# Mutating a nanobody against a DUF38 protein

The target is a DUF38 domain-containing protein from Caenorhabditis remanei, possibly a single domain of it. The binder is a 122-residue nanobody. All structures and outcomes here come from computer prediction, and none has been measured in a laboratory.

Target sequence: MNITHFSKITMEVETISSEDVLYLKDHLLLLTTFQSFIIDFKNTTIDYETLNGLIGPPHRIFRDDDRIWFFQMEVNHQFLEVSLKRGCLRFDLKYYIRQYR

Starting binder: QVQLQESGGGLVQAGGSLRLSCAASGNTANVVLTGWYRQAPGKEREFVAGIFPKGFKLYADSVKGRFTISRDNAKNTVYLQMNSLKPEDTAVYYCAVIRRLSSRSREVYTYWGQGTQVTVSS

The predicted pose of the binder on its target:
Amino acid sequence: MNITHFSKITMEVETISSEDVLYLKDHLLLLTTFQSFIIDFKNTTIDYETLNGLIGPPHRIFRDDDRIWFFQMEVNHQFLEVSLKRGCLRFDLKYYIRQYR
Amino acid sequence: QVQLQESGGGLVQAGGSLRLSCAASGNTANVVLTGWYRQAPGKEREFVAGIFPKGFKLYADSVKGRFTISRDNAKNTVYLQMNSLKPEDTAVYYCAVIRRLSSRSREVYTYWGQGTQVTVSS
Repeated sequence: MNITHFSKITMEVETISSEDVLYLKDHLLLLTTFQSFIIDFKNTTIDYETLNGLIGPPHRIFRDDDRIWFFQMEVNHQFLEVSLKRGCLRFDLKYYIRQYR
Repeated sequence: QVQLQESGGGLVQAGGSLRLSCAASGNTANVVLTGWYRQAPGKEREFVAGIFPKGFKLYADSVKGRFTISRDNAKNTVYLQMNSLKPEDTAVYYCAVIRRLSSRSREVYTYWGQGTQVTVSS
């Protein structure tokens, strides 16, 4: 069966919680046909201590408080990048490409 | 084993509306996503809309604001309300259910319906 391709899915939600981030991470890790998944939210109840307990500490925290996580996918050379910014939660399927000669 | 039956396709004028239905039967445990894809002649099948078990709804940018996905858990049925239809929405629309292979597996399988034709005339 040919894999259906699409590049970007966007949705808007009123409120997002730490448990919602875990839910989306777990479900999106199962969906290897998405390239990008972007959630715009108006409100958040995310508690970062709770979120870190659910999905681990972020791999990077920027000065503007943006946070990034990387999760290994089941498929070789693929990682899920999760970024949390003010008003936006983003999941991107990334490919690790090592070029050696 | 999941059986999917689509209905509701047809011919409609631009600006019109259609409502697609997808009734699921068989083993519907461990569903990850239920949704709709479409395929126009000579094009690849593309995602249209989906709904997670928790109720989050996804839309392709091309249909956002015009299409609405909904679910009736009692009937095990998912609906796609398509408003403000355009000729470029013309395609075969497929219902899809993505399930985990087991409760502990990260592997999934996609079940497809037979498709229903939607034709939007100008």

Numbering is sequential along each chain, rather than following an antibody scheme.

In the starting model, the binder's CDR2 loop spans a target strand and helix. Its L58 rests on target I9, M11 and F37, while F52 and F56 pack around target Y23 and L24. Binder K54 forms a salt bridge with target D20. Binder V32, I98, R100 and V108 cover the patch around target L30 and L31, and binder D61, K64 and R106 pair with target K8, E12 and E74, respectively.

Every mutation is in the binder. Each mutant is made from, and compared with, the reference: the best design so far, initially the starting binder.

## K to L at position 54, S to G at position 105

Problem: Is this pair harmful or helpful to the complex?

Solution: Very harmful, by prediction. Binder K54 pairs with target D20, packs against target Y23 and makes a backbone hydrogen bond with it. Binder S105 has no steady contact. The mutant cannot be placed reliably, so its contacts are unknown, but leucine cannot form the salt bridge, a plausible cause. The reference stays.

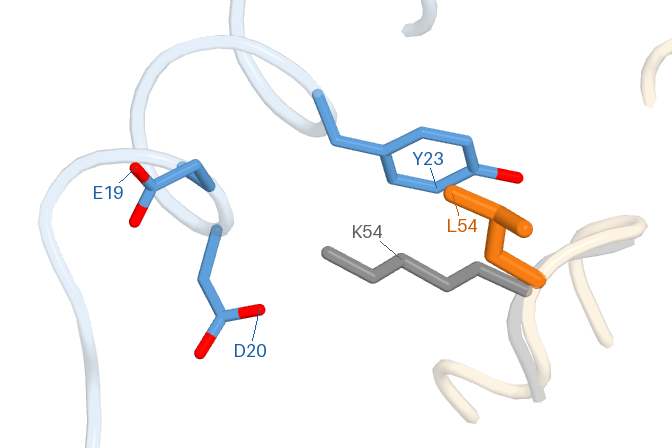
K to L at position 54 near target E19, D20 and Y23, with the old side chain gray, the new one orange and target residues blue. Throughout, dashed lines are the polar contacts of just the one model drawn; the description keeps to bonds found in a majority of the models.

## P to W at position 53, R to F at position 100

Problem: Suppose these mutations are introduced. What happens to binding?

Solution: It is predicted to weaken greatly, and both are dropped. Binder P53 grazes target Y23, and binder R100 packs on target L30. No dependable pose emerges for the mutant. Replacing proline may reshape CDR2, or either ring may be too bulky.

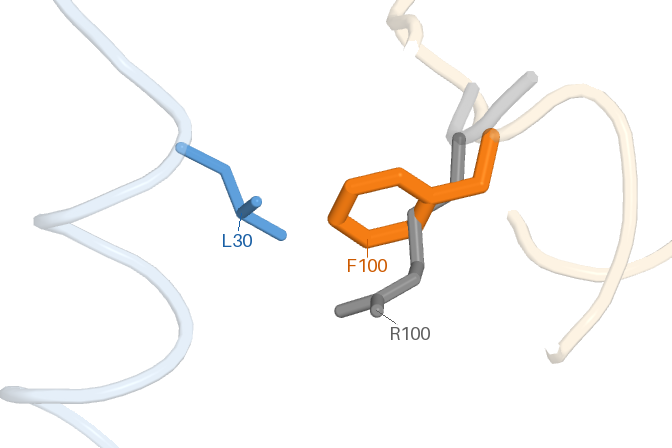
R to F at position 100 near target L30, with the mutant laid onto the earlier pose.

## K to L at position 54, Y to M at position 59

Problem: Does this pair strengthen, weaken or preserve binding?

Solution: It weakens binding sharply, by this estimate, and is discarded. Binder Y59 only brushes target I9 and T10, and the mutant's placement is uncertain. Leucine at 54 now fares badly with different partners, which casts suspicion on the lost charge opposite target D20.

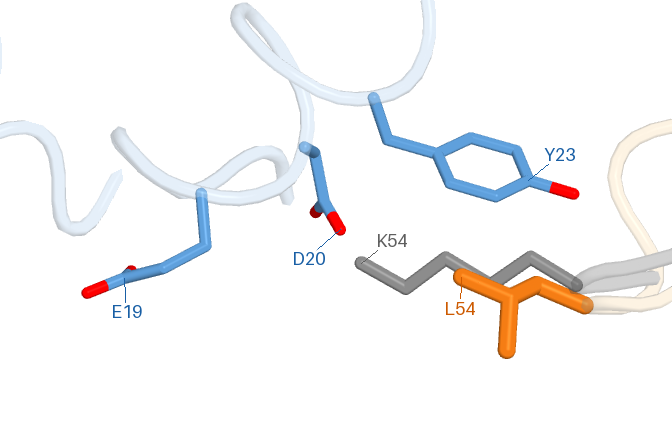
K to L at position 54 near target E19, D20 and Y23.

## V to H at position 32, Y to L at position 59

Problem: Do these mutations reduce the binder's hold?

Solution: Yes, the predicted hold is much reduced, so the reference stands. Binder V32, in CDR1, nestles against target H27 and L30. A larger, more polar histidine may fit poorly there, although without a trustworthy pose the mutation at 59 cannot be cleared.

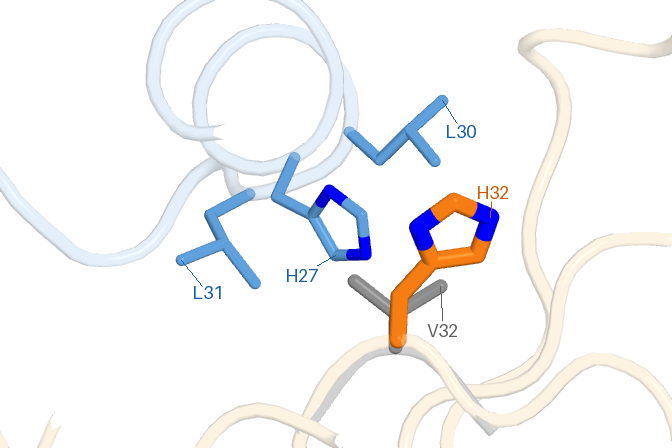
V to H at position 32 near target H27, L30 and L31.

## K to V at position 54, R to A at position 106

Problem: Is this combination helpful or harmful?

Solution: Harmful, according to the model, and it is not kept. The binder gives up the charges that pair with target D20 and E74, and its position becomes uncertain. Short nonpolar side chains presumably offer little to these acidic partners.

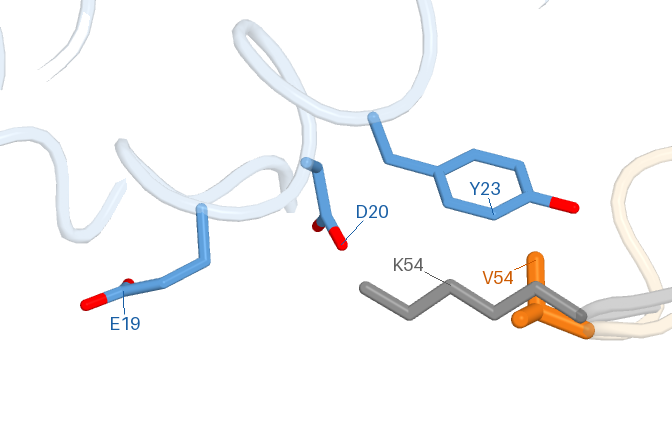
K to V at position 54 near target E19, D20 and Y23.

## V to T at position 32, R to M at position 106

Problem: If both mutations are made, how does binding respond?

Solution: It is expected to weaken, leaving the reference in place. Binder T32 keeps valine's contact with target L30 but loses target H27. Binder M106 packs on target L29 instead of pairing with target E74, apparently too little compensation.

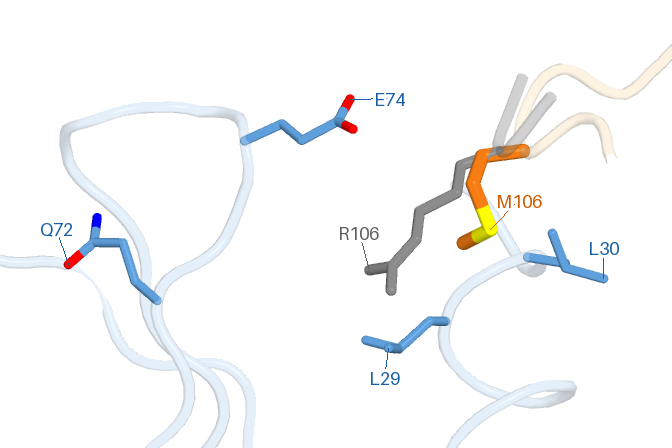
R to M at position 106 near target L29, L30, Q72 and E74.

## K to T at position 57, L to G at position 58

Problem: What is the best estimate here: stronger, weaker or unchanged binding?

Solution: Stronger, by this estimate, and the mutant becomes the reference. Binder G58 gives up leucine's packing on target I9, M11 and F37, merely skimming the strand. Binder T57 lightly touches target T10, M11 and E12, where lysine grazes only M11.

Elsewhere, framework residues R45 and W112 gain contacts with target M1 and I3. Smaller side chains may let the binder settle closer along the strand, though neither mutation is tested alone.

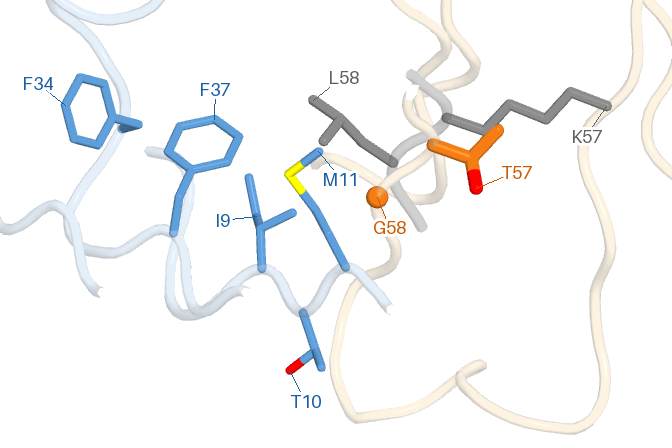
L to G at position 58 and K to T at position 57 near target I9, T10, M11, F34 and F37.

## K to I at position 54, G to N at position 58

Problem: Does this pair loosen the binder's grip?

Solution: Yes, considerably, in the prediction, and it is set aside. The model finds no convincing placement. Isoleucine cannot pair with target D20, and asparagine may crowd the strand beside binder position 58.

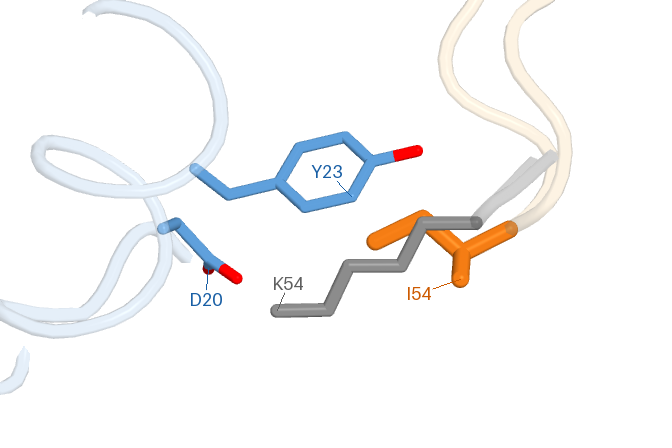
K to I at position 54 near target D20 and Y23, with the mutant laid onto the earlier pose.

## R to M at position 100, T to I at position 110

Problem: Do these mutations harm or help the complex?

Solution: They are predicted to harm it, and neither is retained. Binder M100 packs on target L30 just as arginine does, and binder I110 grazes target I3 where threonine has no steady contact. These contacts do not explain the decline.

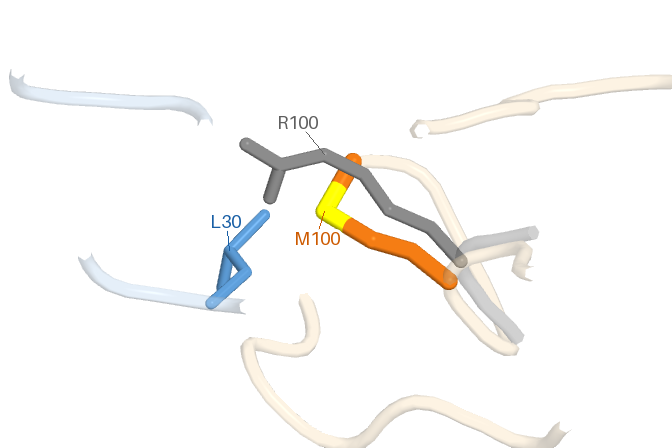
R to M at position 100 near target L30.

## P to S at position 53, R to V at position 100

Problem: Suppose the binder carries this pair. What becomes of its binding?

Solution: It probably weakens, the model suggests, so the reference stays. Binder S53 turns a glancing contact with target Y23 into a hydrogen bond, and binder V100 still packs on target L30. However, binder F52 loses target L28, perhaps because proline helps hold the loop in shape.

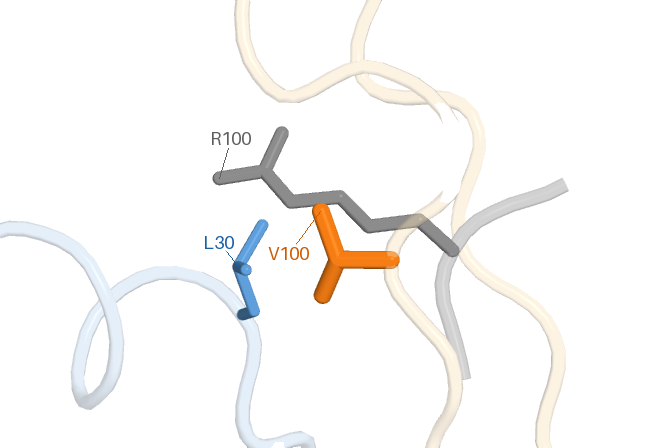
R to V at position 100 near target L30.

## F to G at position 56, Y to K at position 59

Problem: Is binding strengthened, weakened or preserved?

Solution: Weakened, by this estimate, and the pair is dropped. Binder F56 packs against target M11, V13, D20, Y23 and L24, whereas glycine makes only a backbone hydrogen bond with target D20. The pose is different: the backbone pairing of binder position 59 moves from target T10 to E12, and the new lysine forms a salt bridge with target E14. That likely fails to repay the ring's lost packing.

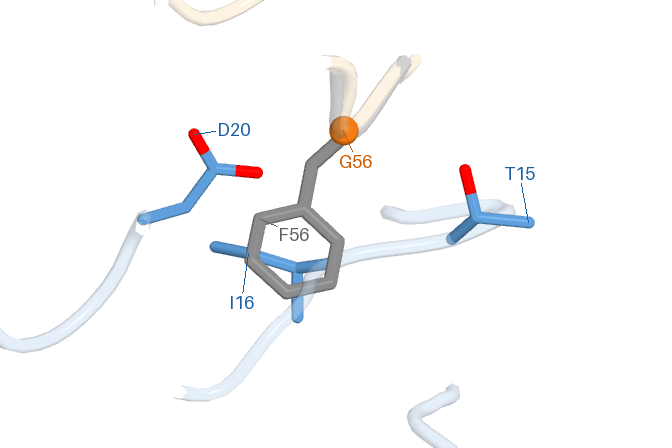
F to G at position 56 near target T15, I16 and D20, with the old binder laid onto the new pose.

## L to M at position 33, Y to E at position 109

Problem: Is the hold on the target reduced by these mutations?

Solution: No, the predicted hold becomes firmer, and this mutant is the new reference. Binder M33 packs on target L31, which leucine hardly reaches, although binder F56 loses target M11. Neither residue at binder position 109 makes steady contact. Methionine's flexible reach is a plausible explanation, but the glutamate could contribute indirectly.

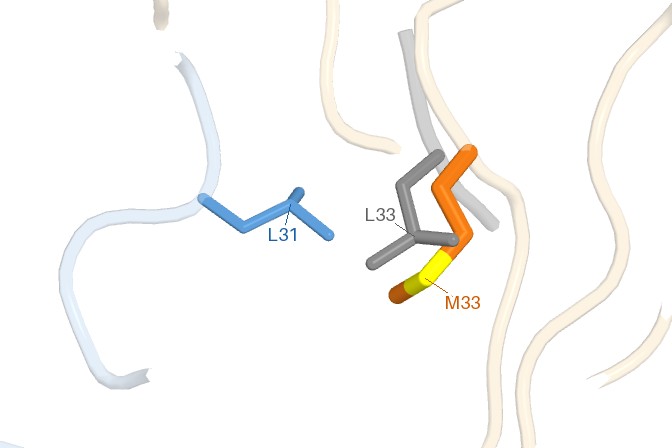
L to M at position 33 near target L31.

## K to E at position 54, R to S at position 100

Problem: Is this pair harmful or helpful to the interface?

Solution: Strongly harmful, as modelled, and it is discarded. No reliable pose is found. Glutamate would put a negative charge beside target D20 and nearby E19, probably replacing attraction with repulsion. Serine also offers little surface to target L30.

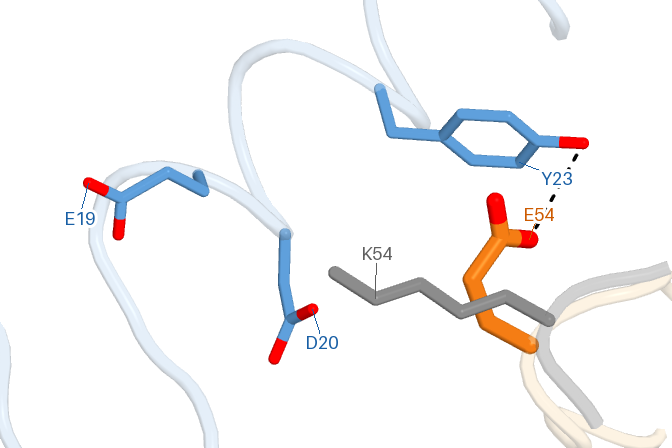
K to E at position 54 near target E19, D20 and Y23.

## F to L at position 56, Y to R at position 59

Problem: What would these mutations do to binding?

Solution: They are predicted to weaken it greatly, so the reference stands. Binder L56 keeps target V13 and L24 but loses D20 and Y23. Binder R59 bonds to the backbone of target E12, replacing the backbone pairing with T10.

The pose shifts. Binder Y37, F47 and F52 gain target F6, M11 and L24, respectively, but binder V32 loses target L30 and F52 loses target H27 and L28. The binder seems to trade away part of its hold on the helix.

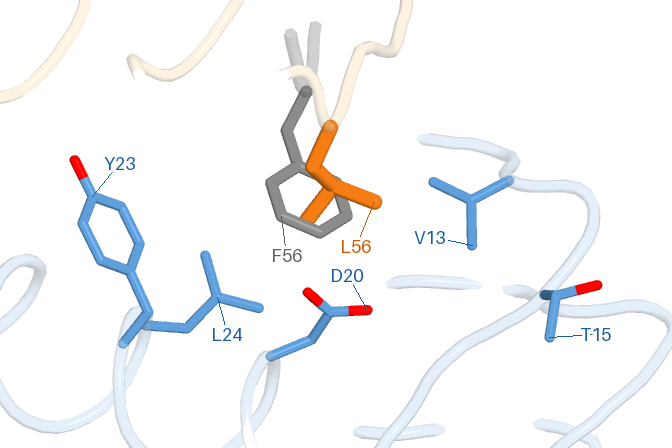
F to L at position 56 near target V13, T15, D20, Y23 and L24.

## K to I at position 54, I to L at position 98

Problem: Does this combination strengthen, weaken or preserve the interaction?

Solution: It weakens it markedly, by this estimate, and is not kept. The pose is unresolved. Binder I98 packs on target L31, and leucine is a conservative replacement, so losing the salt bridge to target D20 is the likelier cause.

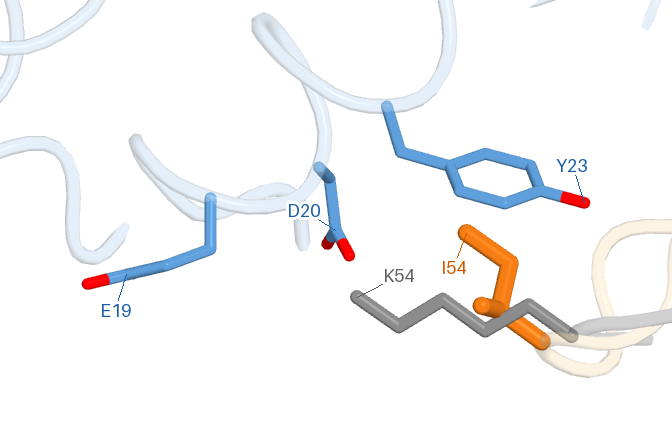
K to I at position 54 near target E19, D20 and Y23.

## M to L at position 33, R to Q at position 100

Problem: Does the binder hold on less well with this pair?

Solution: Yes, the computed hold is reduced, and the reference stays. Binder L33 packs on target F34 instead of L31. Binder Q100 keeps target L30, but binder V108 loses it. Thinner coverage of these target leucines may account for the result.

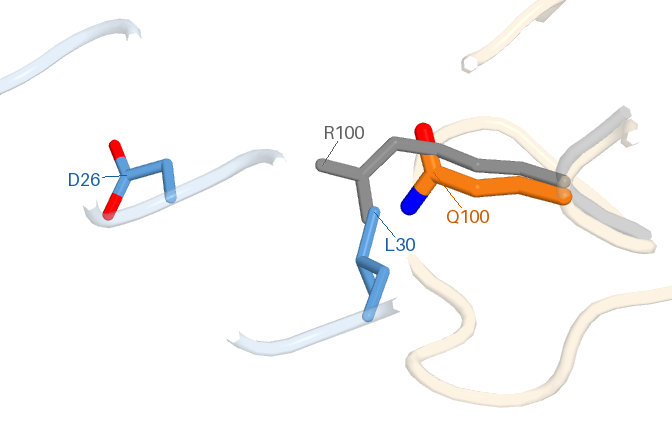
R to Q at position 100 near target D26 and L30.

## F to Y at position 56, R to Y at position 100

Problem: Are these tyrosines helpful or harmful?

Solution: Very harmful, by prediction, and both are dropped. The mutant has no credible placement. An added hydroxyl may fit poorly where binder F56 meets target V13 and L24, or a ring at 100 may sit badly against target L30.

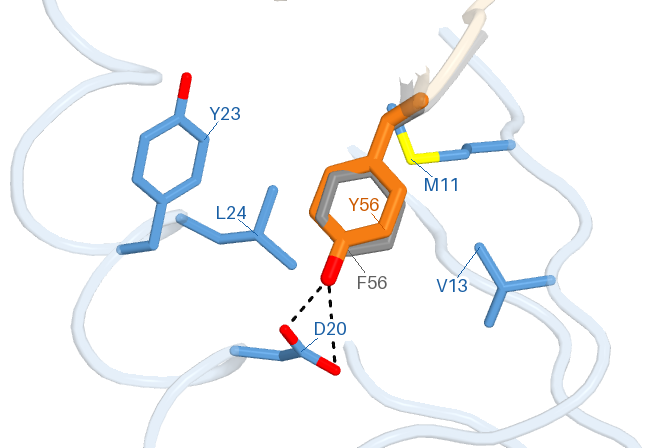
F to Y at position 56 near target M11, V13, D20, Y23 and L24.

## T to K at position 57, G to L at position 58

Problem: Suppose these positions return to their starting residues. What happens to binding?

Solution: It is expected to weaken greatly, so T57 and G58 stay. Binder L58 packs on target I9 and F37 again, while K57 grazes only target M11. Binder F52 trades target M11 for L24, F56 regains M11, and K64 swaps packing on target T10 for a hydrogen bond. These exchanges do not readily explain so large a drop, but the reversal supports the value of the smaller pair.

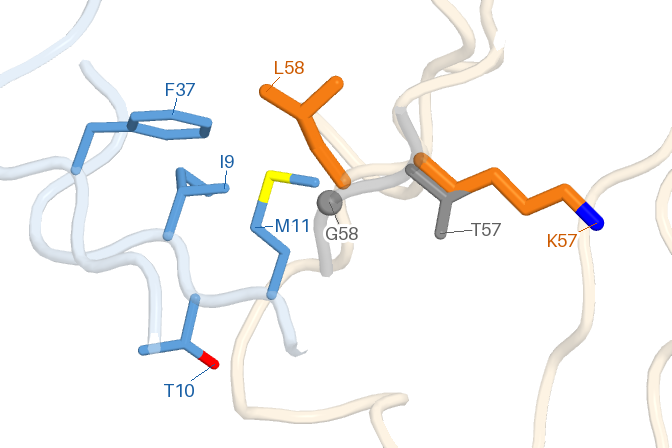
G to L at position 58 and T to K at position 57 near target I9, T10, M11 and F37.

## What this target wants from a binder

The best design carries L to M at position 33, K to T at position 57, L to G at position 58 and Y to E at position 109. It is predicted to bind far better than the start, with moderate confidence in the interface.

Final binder: QVQLQESGGGLVQAGGSLRLSCAASGNTANVVMTGWYRQAPGKEREFVAGIFPKGFTGYADSVKGRFTISRDNAKNTVYLQMNSLKPEDTAVYYCAVIRRLSSRSREVETYWGQGTQVTVSS

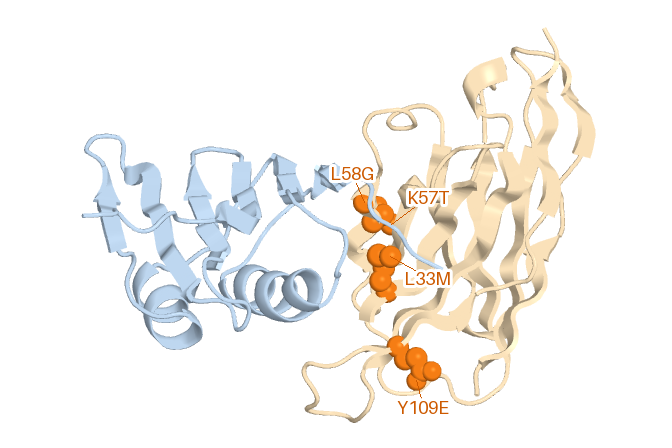
The final complex, with the target pale blue, the binder pale orange and side chains that differ from the start as orange spheres.

Because mutations come in pairs, preferences at single positions are inferences. Against the target helix, the predictions favor a positive lysine at binder position 54 facing target D20, and phenylalanines at 52 and 56 around target Y23. They favor hydrophobic cover of target L30 and L31 from binder V32, M33, I98 and V108. They also favor keeping binder P53, R100 and R106, the last paired with target E74.

Along the target strand, the predictions favor small residues at binder positions 57 and 58, with Y59 pairing backbone to backbone with target T10. The framework extends this contact: binder F47 meets target I9, D61 pairs with target K8, and R45 and W112 reach target M1 and I3.

The predictions disfavor nonpolar or acidic residues at binder position 54, more polar ones at 32, renewed bulk at 57 and 58, and every replacement tried at 56, 59 and 100. An added contact appears worthwhile only when the rest of the interface stays well seated.